# Side-chain substitutions in a nanobody against a DPANN winged helix-turn-helix protein

The starting design was a 125-residue nanobody, modelled against one helix and the following loop of a winged helix-turn-helix domain-containing protein from the DPANN group of archaea. All structures here were computed, and each change in binding is a prediction rather than a measurement. Residues are numbered sequentially along each chain, not by an antibody scheme.

Target sequence: MANYANNRSGIRASIRSKIIEIVENSDKPVSTLELASGIRRAWHSVNTQCLKLQLEGKINGFRVGNMNLWTAKAVQEKKV

Starting nanobody: QVQLQESGGGLVQAGGSLRLSCAASGRTSSLYHMGWFRKAPGKEREFVAAINLSLDIIYYADSVKGRFAFSRDNAKNTVYLQMNSLKPEDTAVYYCVATDPNSRSVRKPENINYWGQGTQVTVSS

The predicted pose of the binder on its target:
């Protein structure tokens, strides 16, 4: 019988890798709404993974109005 | 080593269409992205479009979004760029590009591992 816990973990890993790929390959901040639409997953599932990735230091996040926006960590390393 | 061969360039009137093709050969199983850059005279190389080959996520430059359509065939060694509603400012040499696995953006030319020889696209008024 299939293990439901393993299936849930696989879904989260897929979402995380897609977030990193999209954020790394965007030339501007990406909202949770845009990520959820592009990944075809629920907003809250994507936002939870974005928050975890931010806490792990893998992406940056900030708010503009009601939007959570995400950027690649390496892209914002230095200011001139 | 990977080799990229473009085809499908040419001369077309404004408003017209062209379809570019790029065939990849060599050690293609580890390629991460494939896509297109272009270079117009007096301008720097500009990102046009690319796909992540594992995730099937397609990226477009804002200047071509809605006009250009990226696709690939079932064998995934060939990618296409359907260019519609062409404008004179689309005139450039178009390069097929590809990357090895890494975490860097495909939008930046310094992150591209493989470049094709280029195919000329000329859009007349």
């Amino acid at each position: 019988m299939a293990n439901y816990a393993n299936n849930r973990s696989g879904i989260r890993a897929s979402i995380r890798s897609k977030i990193i790929e999209i954020v790394e390959n965007s030339d501007k901040p990406v909202s949770t709404l845009e990520l959820a639409s592009g990944i075809r997953r629920a907003w809250h599932s994507v936002n939870t993974q974005c928050l975890k990735l931010q806490l792990e230091g893998k992406i940056n996040g900030f708010r503009v109005g009601n939007m959570n926006l995400w950027t690649a960590k390496a892209v914002q390393e230095k200011k001139v | 080593q990977v080799q990229l061969q473009e085809s499908g360039g040419g001369l077309v009137q404004a408003g017209g269409s062209l379809r570019l093709s790029c065939a990849a050969s060599g050690r293609t199983s580890s390629l991460y992205h494939m896509g297109w850059f272009r270079k117009a005279p007096g301008k720097e190389r500009e990102f046009v479009a690319a796909i992540n080959l594992s995730l099937d996520i397609i990226y477009y430059a804002d200047s071509v979004k809605g006009r250009f359509a990226f696709s690939r065939d079932n064998a995934k060694n060939t990618v296409y760029l359907q260019m519609n509603s062409l404008k004179p400012e689309d005139t450039a040499v178009y390069y097929c590009v590809a990357t090895d696995p890494n975490s860097r953006s495909v939008r930046k030319p310094e992150n591209i591992n493989y470049w094709g020889q280029g195919t000329q696209v000329t859009v007349s008024s």

On the target helix, Glu21 accepted hydrogen bonds from the nanobody's His33 in CDR1 and from Asn52 and Tyr59 in CDR2. Two other CDR2 residues made nonpolar contacts, Leu55 with target Lys18 and Glu21, and Ile57 with target Ile22. In CDR3, Val106 and Arg107 were hydrogen-bonded to target Asn25, and Arg107 formed a salt bridge with target Asp27 in the loop. The nanobody's framework residue Asp62 paired with target Lys28. This design served as the first running best, and every substitution below was made in the nanobody.

1. Asn52Lys in CDR2 and Ser105Gln in CDR3 were together disfavored by the calculation. Asn52 had been hydrogen-bonded to target Glu21, whereas Ser105 had only grazed target Glu24 and Asn25. The variant could not be placed reliably on the target, so its contacts were unknown, and this design alone could not divide the loss between the substitutions.

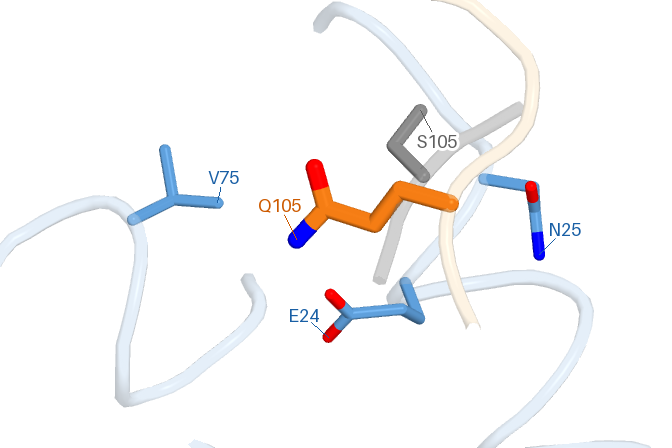
Ser105Gln is overlaid on the earlier pose near target Glu24, Asn25 and Val75, with the old side chain gray, the new one orange and the target's residues blue. The close-ups each come from a single predicted structure, whose polar contacts are dashed; the discussion ignores those that don't recur across predictions.

2. Val106Leu in CDR3 left the predicted binding about the same. The hydrogen bond to target Asn25 came from the backbone of residue 106 and survived the exchange. Leucine added packing against Asn25, while the nanobody's Tyr59 lost its bond to the backbone of target Glu21. Gain and loss may have cancelled, and valine was kept.

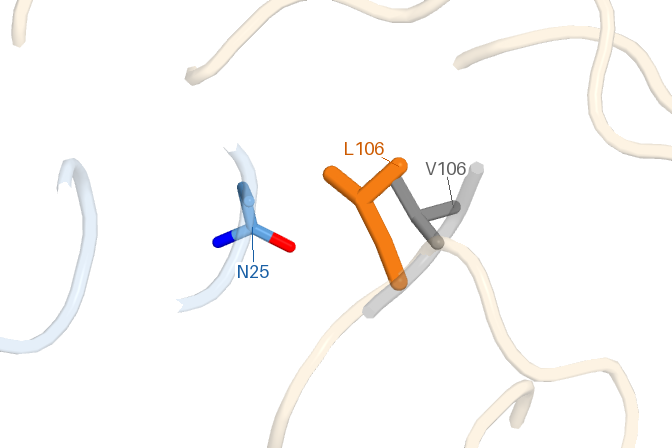
Val106Leu is shown beside target Asn25.

3. With Leu55Tyr and Tyr59Asp, both in CDR2, the modelled interaction became far weaker. Leu55 had rested on target Lys18 and Glu21. Tyr59 had been hydrogen-bonded to the side chain and backbone of Glu21 and had packed against it and target Asn25. No dependable pose emerged. Aspartate would remove the ring and bring a negative charge near Glu21, a plausible cause, although neither substitution was tested alone.

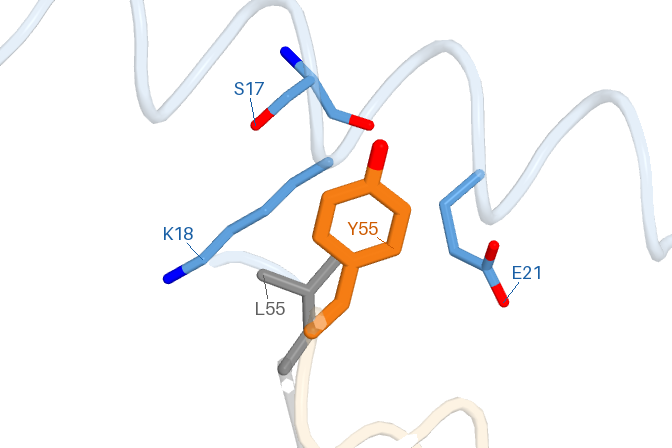
Leu55Tyr is overlaid on the earlier pose, with target Ser17, Lys18 and Glu21.

4. The combination of Tyr32Phe in CDR1 and Arg107Asn in CDR3 was inferior by the score. Tyr32 had made only marginal contact with target Glu21, but Arg107 had bonded to the backbone of target Asn25 and paired with target Asp27. The new arrangement was uncertain. A short, neutral asparagine cannot form that salt bridge, which makes it the likelier cause, though an effect of phenylalanine was not excluded.

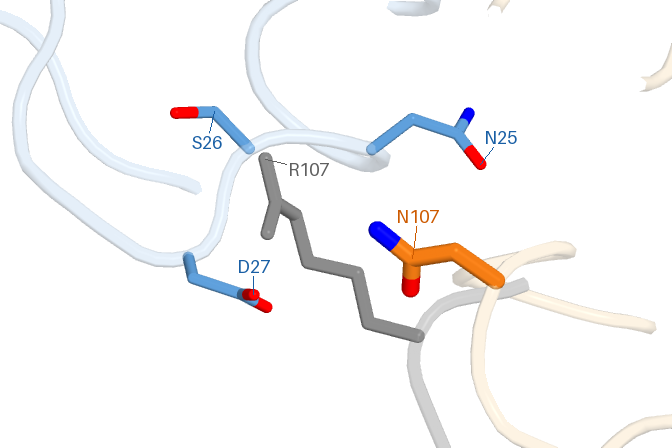
Arg107Asn is shown with target Asn25, Ser26 and Asp27.

5. The predicted effect of Tyr59Trp was negative. Tryptophan kept an aromatic ring in this CDR2 position, but it is bulkier and lacks the hydroxyl with which tyrosine could bond to target Glu21. The variant had no well-defined pose, so a poor fit of shape and hydrogen-bonding geometry remained an inference.

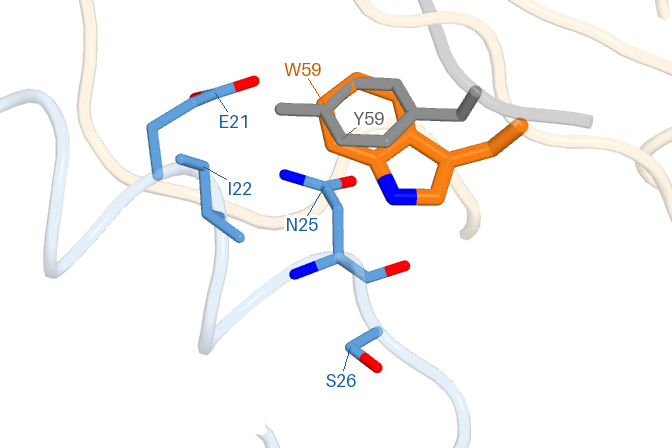
Tyr59Trp is shown among target Glu21, Ile22, Asn25 and Ser26.

6. Asn52Lys combined with Ile57Asp was computed to be strongly unfavorable. These CDR2 substitutions replaced a hydrogen-bond partner of target Glu21 and a nonpolar neighbor of target Ile22 with charged residues, and the model gave no trustworthy placement. Burying a carboxylate against isoleucine is generally costly, but its share of the loss could not be separated from that of the lysine.

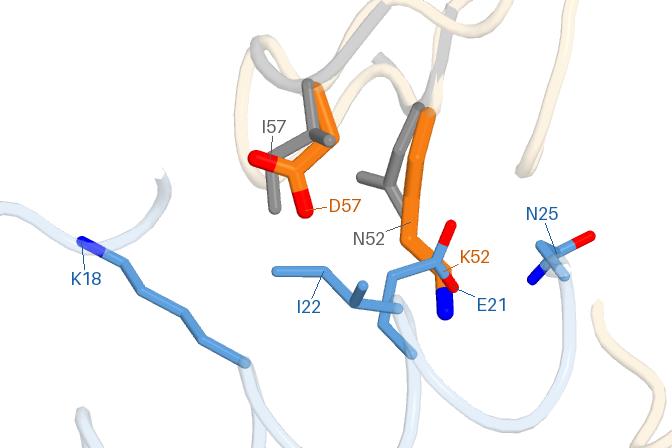
Ile57Asp and Asn52Lys are overlaid on the earlier pose, with target Lys18, Glu21, Ile22 and Asn25.

7. Asn52Thr weakened the modelled interaction. Threonine is small and polar like asparagine, but its hydroxyl lies closer to the backbone than the asparagine amide does. It may therefore have fallen short of target Glu21, although the pose was too uncertain to show this.

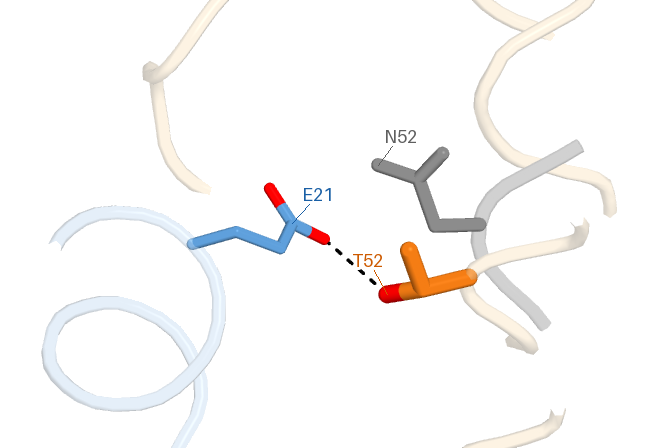
Asn52Thr is shown next to target Glu21.

8. On its own, Asn52Lys was heavily disfavored by the calculation. A positive charge might seem a natural partner for target Glu21, yet the hydrogen bond and packing of asparagine gave way to an unresolved pose. Lysine was probably too long for a site so close to the glutamate. This substitution was sufficient to account for the direction of designs 1 and 6, so those said little about Ser105Gln or Ile57Asp.

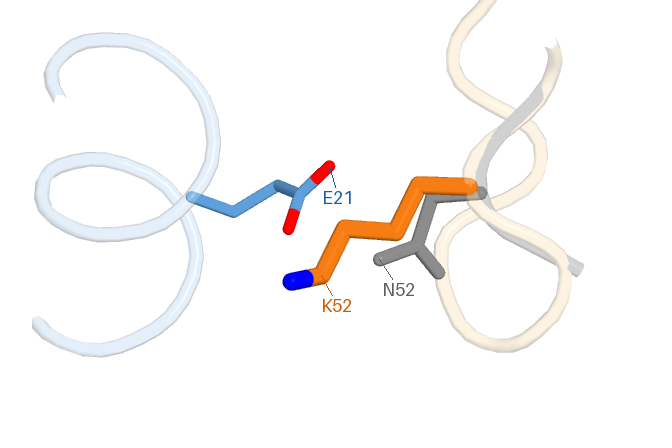
Asn52Lys is overlaid on the earlier pose beside target Glu21.

9. Asn52Asp was far inferior by the score. Aspartate has nearly the shape of asparagine, but it exchanges a hydrogen-bond donor for a negative charge, which would be expected to repel target Glu21. Again no reliable pose was found. Together, the results at position 52 suggested a need for both a particular reach and a neutral donor.

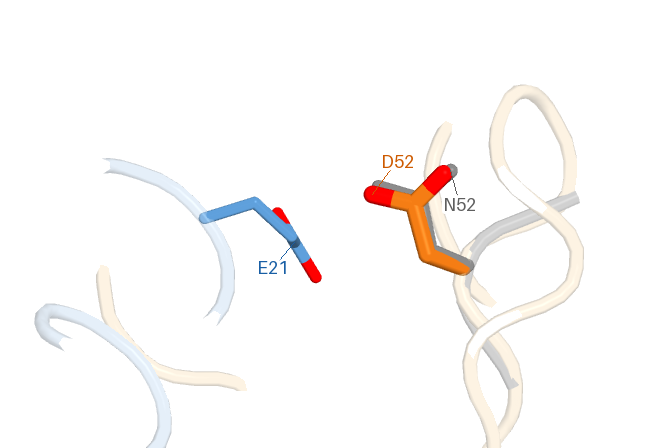
Asn52Asp is overlaid on the earlier pose beside target Glu21.

10. Leu55Phe in CDR2 and Asn113Ser in CDR3 were jointly favored by the calculation. Phenylalanine retained the packing of leucine on target Lys18 and Glu21 and extended it to target Ser17. A broad ring can lie along the nonpolar stems of such charged side chains. Residue 113 had no persistent target contact before or after, so the ring was the more likely source of the gain, though it was not isolated. Both substitutions entered the running best.

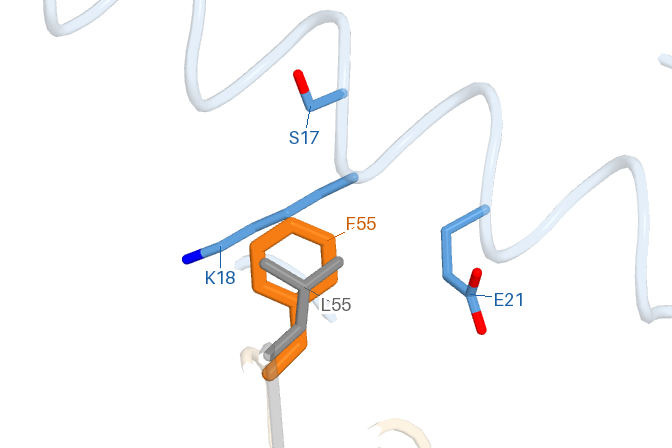
Leu55Phe is shown against target Ser17, Lys18 and Glu21.

11. Tyr32Arg in CDR1 made the modelled interaction stronger. Where tyrosine had scarcely reached target Glu21, arginine formed salt bridges with it and with target Glu24, about one helical turn away. In contrast to lysine at position 52, this positive charge displaced no existing hydrogen bond and apparently had room to extend toward the acidic face. Arg32 was carried forward in the new running best.

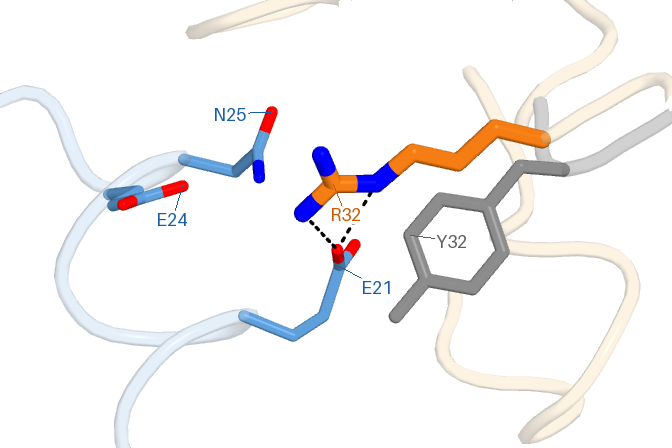
Tyr32Arg is shown with target Glu21, Glu24 and Asn25.

12. Tyr59Asn had a large negative predicted effect. In the running best, Tyr59 was hydrogen-bonded to target Glu21 and packed on target Glu21, Ile22 and Asn25. Asparagine can donate hydrogen bonds, but it presumably lacked the length and surface to replace the ring. The variant's position on the target was left undetermined.

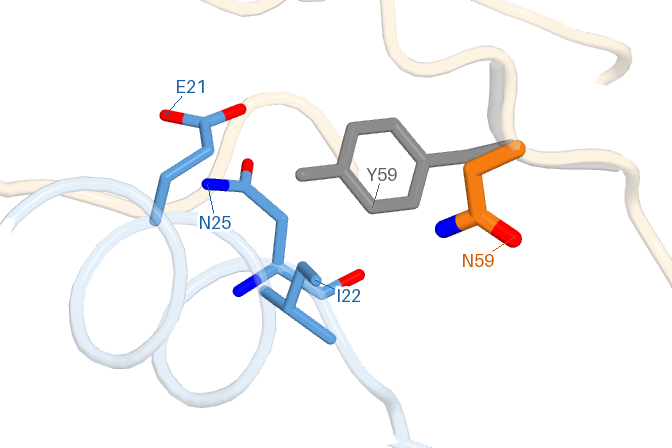
Tyr59Asn is overlaid on the earlier pose, with target Glu21, Ile22 and Asn25.

13. Asn52His together with Tyr59Phe was computed to be unfavorable. Here the contacts could be compared directly. Histidine still packed on target Glu21, and phenylalanine preserved the packing of tyrosine, but neither was hydrogen-bonded to the glutamate. Packing alone thus seemed insufficient at this pair of CDR2 positions, although the separate costs were unknown.

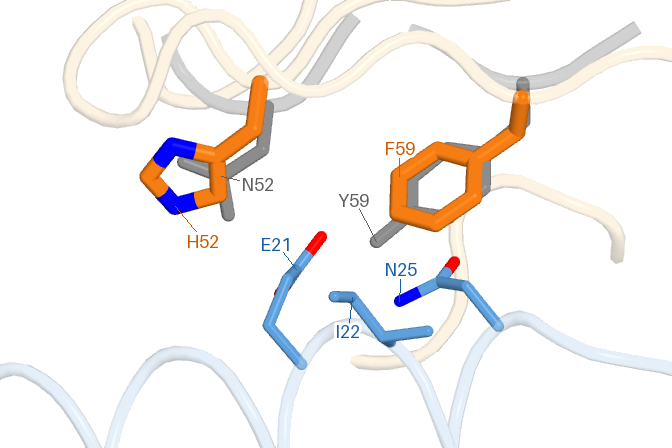
Tyr59Phe and Asn52His are shown with target Glu21, Ile22 and Asn25.

14. The calculation was essentially indifferent to Val106Ile. Like leucine, isoleucine kept the backbone hydrogen bond to target Asn25 and added packing on that residue. The extra contact again brought no clear predicted benefit, suggesting that this CDR3 position contributed mainly through its backbone. The running best retained valine.

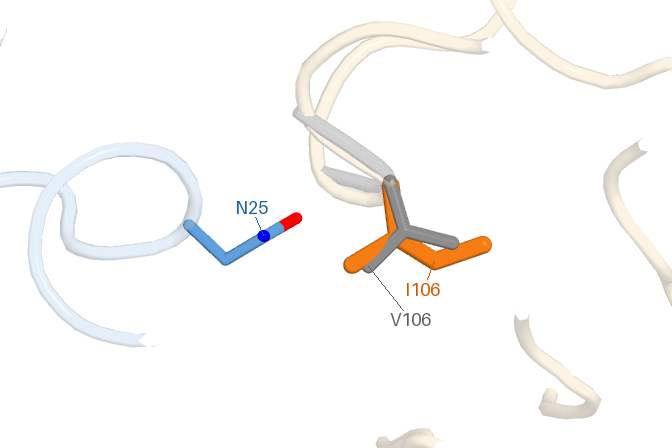
Val106Ile is shown beside target Asn25.

15. Phe55Val made the modelled interaction much weaker. Phenylalanine had covered target Ser17, Lys18 and Glu21, and with valine no convincing pose remained. Valine is also hydrophobic, but it is shorter than either leucine or phenylalanine and probably could not reach from CDR2 to the helix surface.

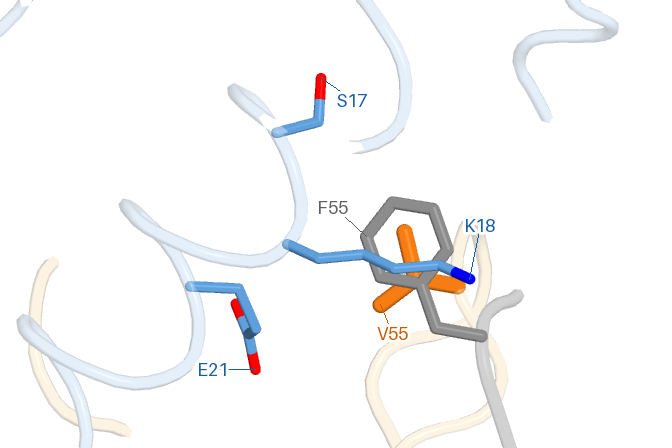
Phe55Val is overlaid on the earlier pose, with target Ser17, Lys18 and Glu21.

16. Ile57Tyr in CDR2 was superior by the score. Isoleucine had packed on target Lys18 and Ile22, whereas tyrosine kept Ile22 and reached Gly38 on another target helix. Because glycine has no side chain, it can leave room for a ring to approach closely. The nanobody's neighboring residues also adjusted: Phe55 exchanged target Ser17 for Ile22, and Tyr59 lost its packing on target Glu21 while remaining hydrogen-bonded to it. Wider aromatic coverage plausibly explained the gain, and Tyr57 was retained.

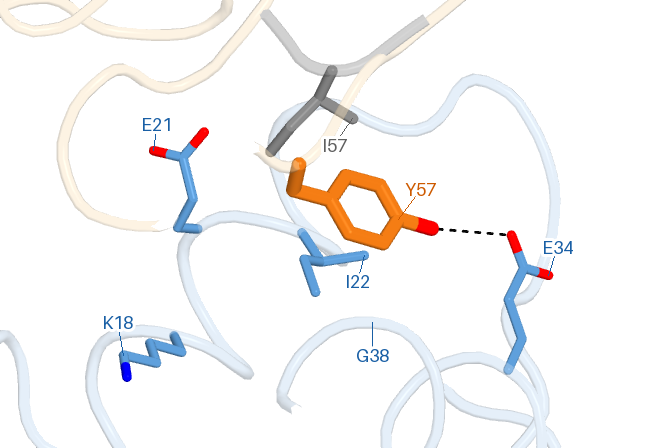
Ile57Tyr is shown with target Lys18, Glu21, Ile22, Glu34 and Gly38.

Design 16 was the best overall. It carried Tyr32Arg, Leu55Phe, Ile57Tyr and Asn113Ser, had a confidently modelled interface, and was predicted to bind far better than the starting design.

Final nanobody: QVQLQESGGGLVQAGGSLRLSCAASGRTSSLRHMGWFRKAPGKEREFVAAINLSFDYIYYADSVKGRFAFSRDNAKNTVYLQMNSLKPEDTAVYYCVATDPNSRSVRKPENISYWGQGTQVTVSS

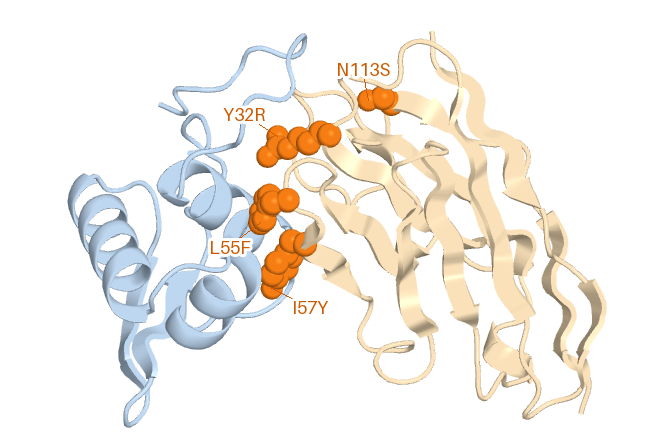
The whole final complex is shown with the target pale blue, the nanobody pale orange and the side chains that differ from the start as orange spheres.

Not every earlier contact persisted. In the final model, the nanobody's Arg32 paired with target Glu21 but no longer with Glu24. Its Asp62 had lost the salt bridge to target Lys28 and lay near the like charge of target Asp27, a possible liability that was not tested.

For this target, the predictions favored a nanobody that surrounded Glu21 with well-placed partners: a long, positive arginine at position 32, a compact, neutral amide at 52, and tyrosine, with both ring and hydroxyl, at 59. His33 also bonded to that glutamate, but was never varied. They favored aromatic side chains at nanobody positions 55 and 57 to cover target Lys18, Ile22 and Gly38. Toward the loop, they were consistent with keeping Arg107 opposite target Asp27, while valine, leucine and isoleucine served about equally at 106, where the backbone held target Asn25. They argued against either charge or a threonine at 52, a short side chain at 55, a smaller or bulkier replacement for Tyr59, and any exchange that preserved packing at the expense of the hydrogen bonds to target Glu21.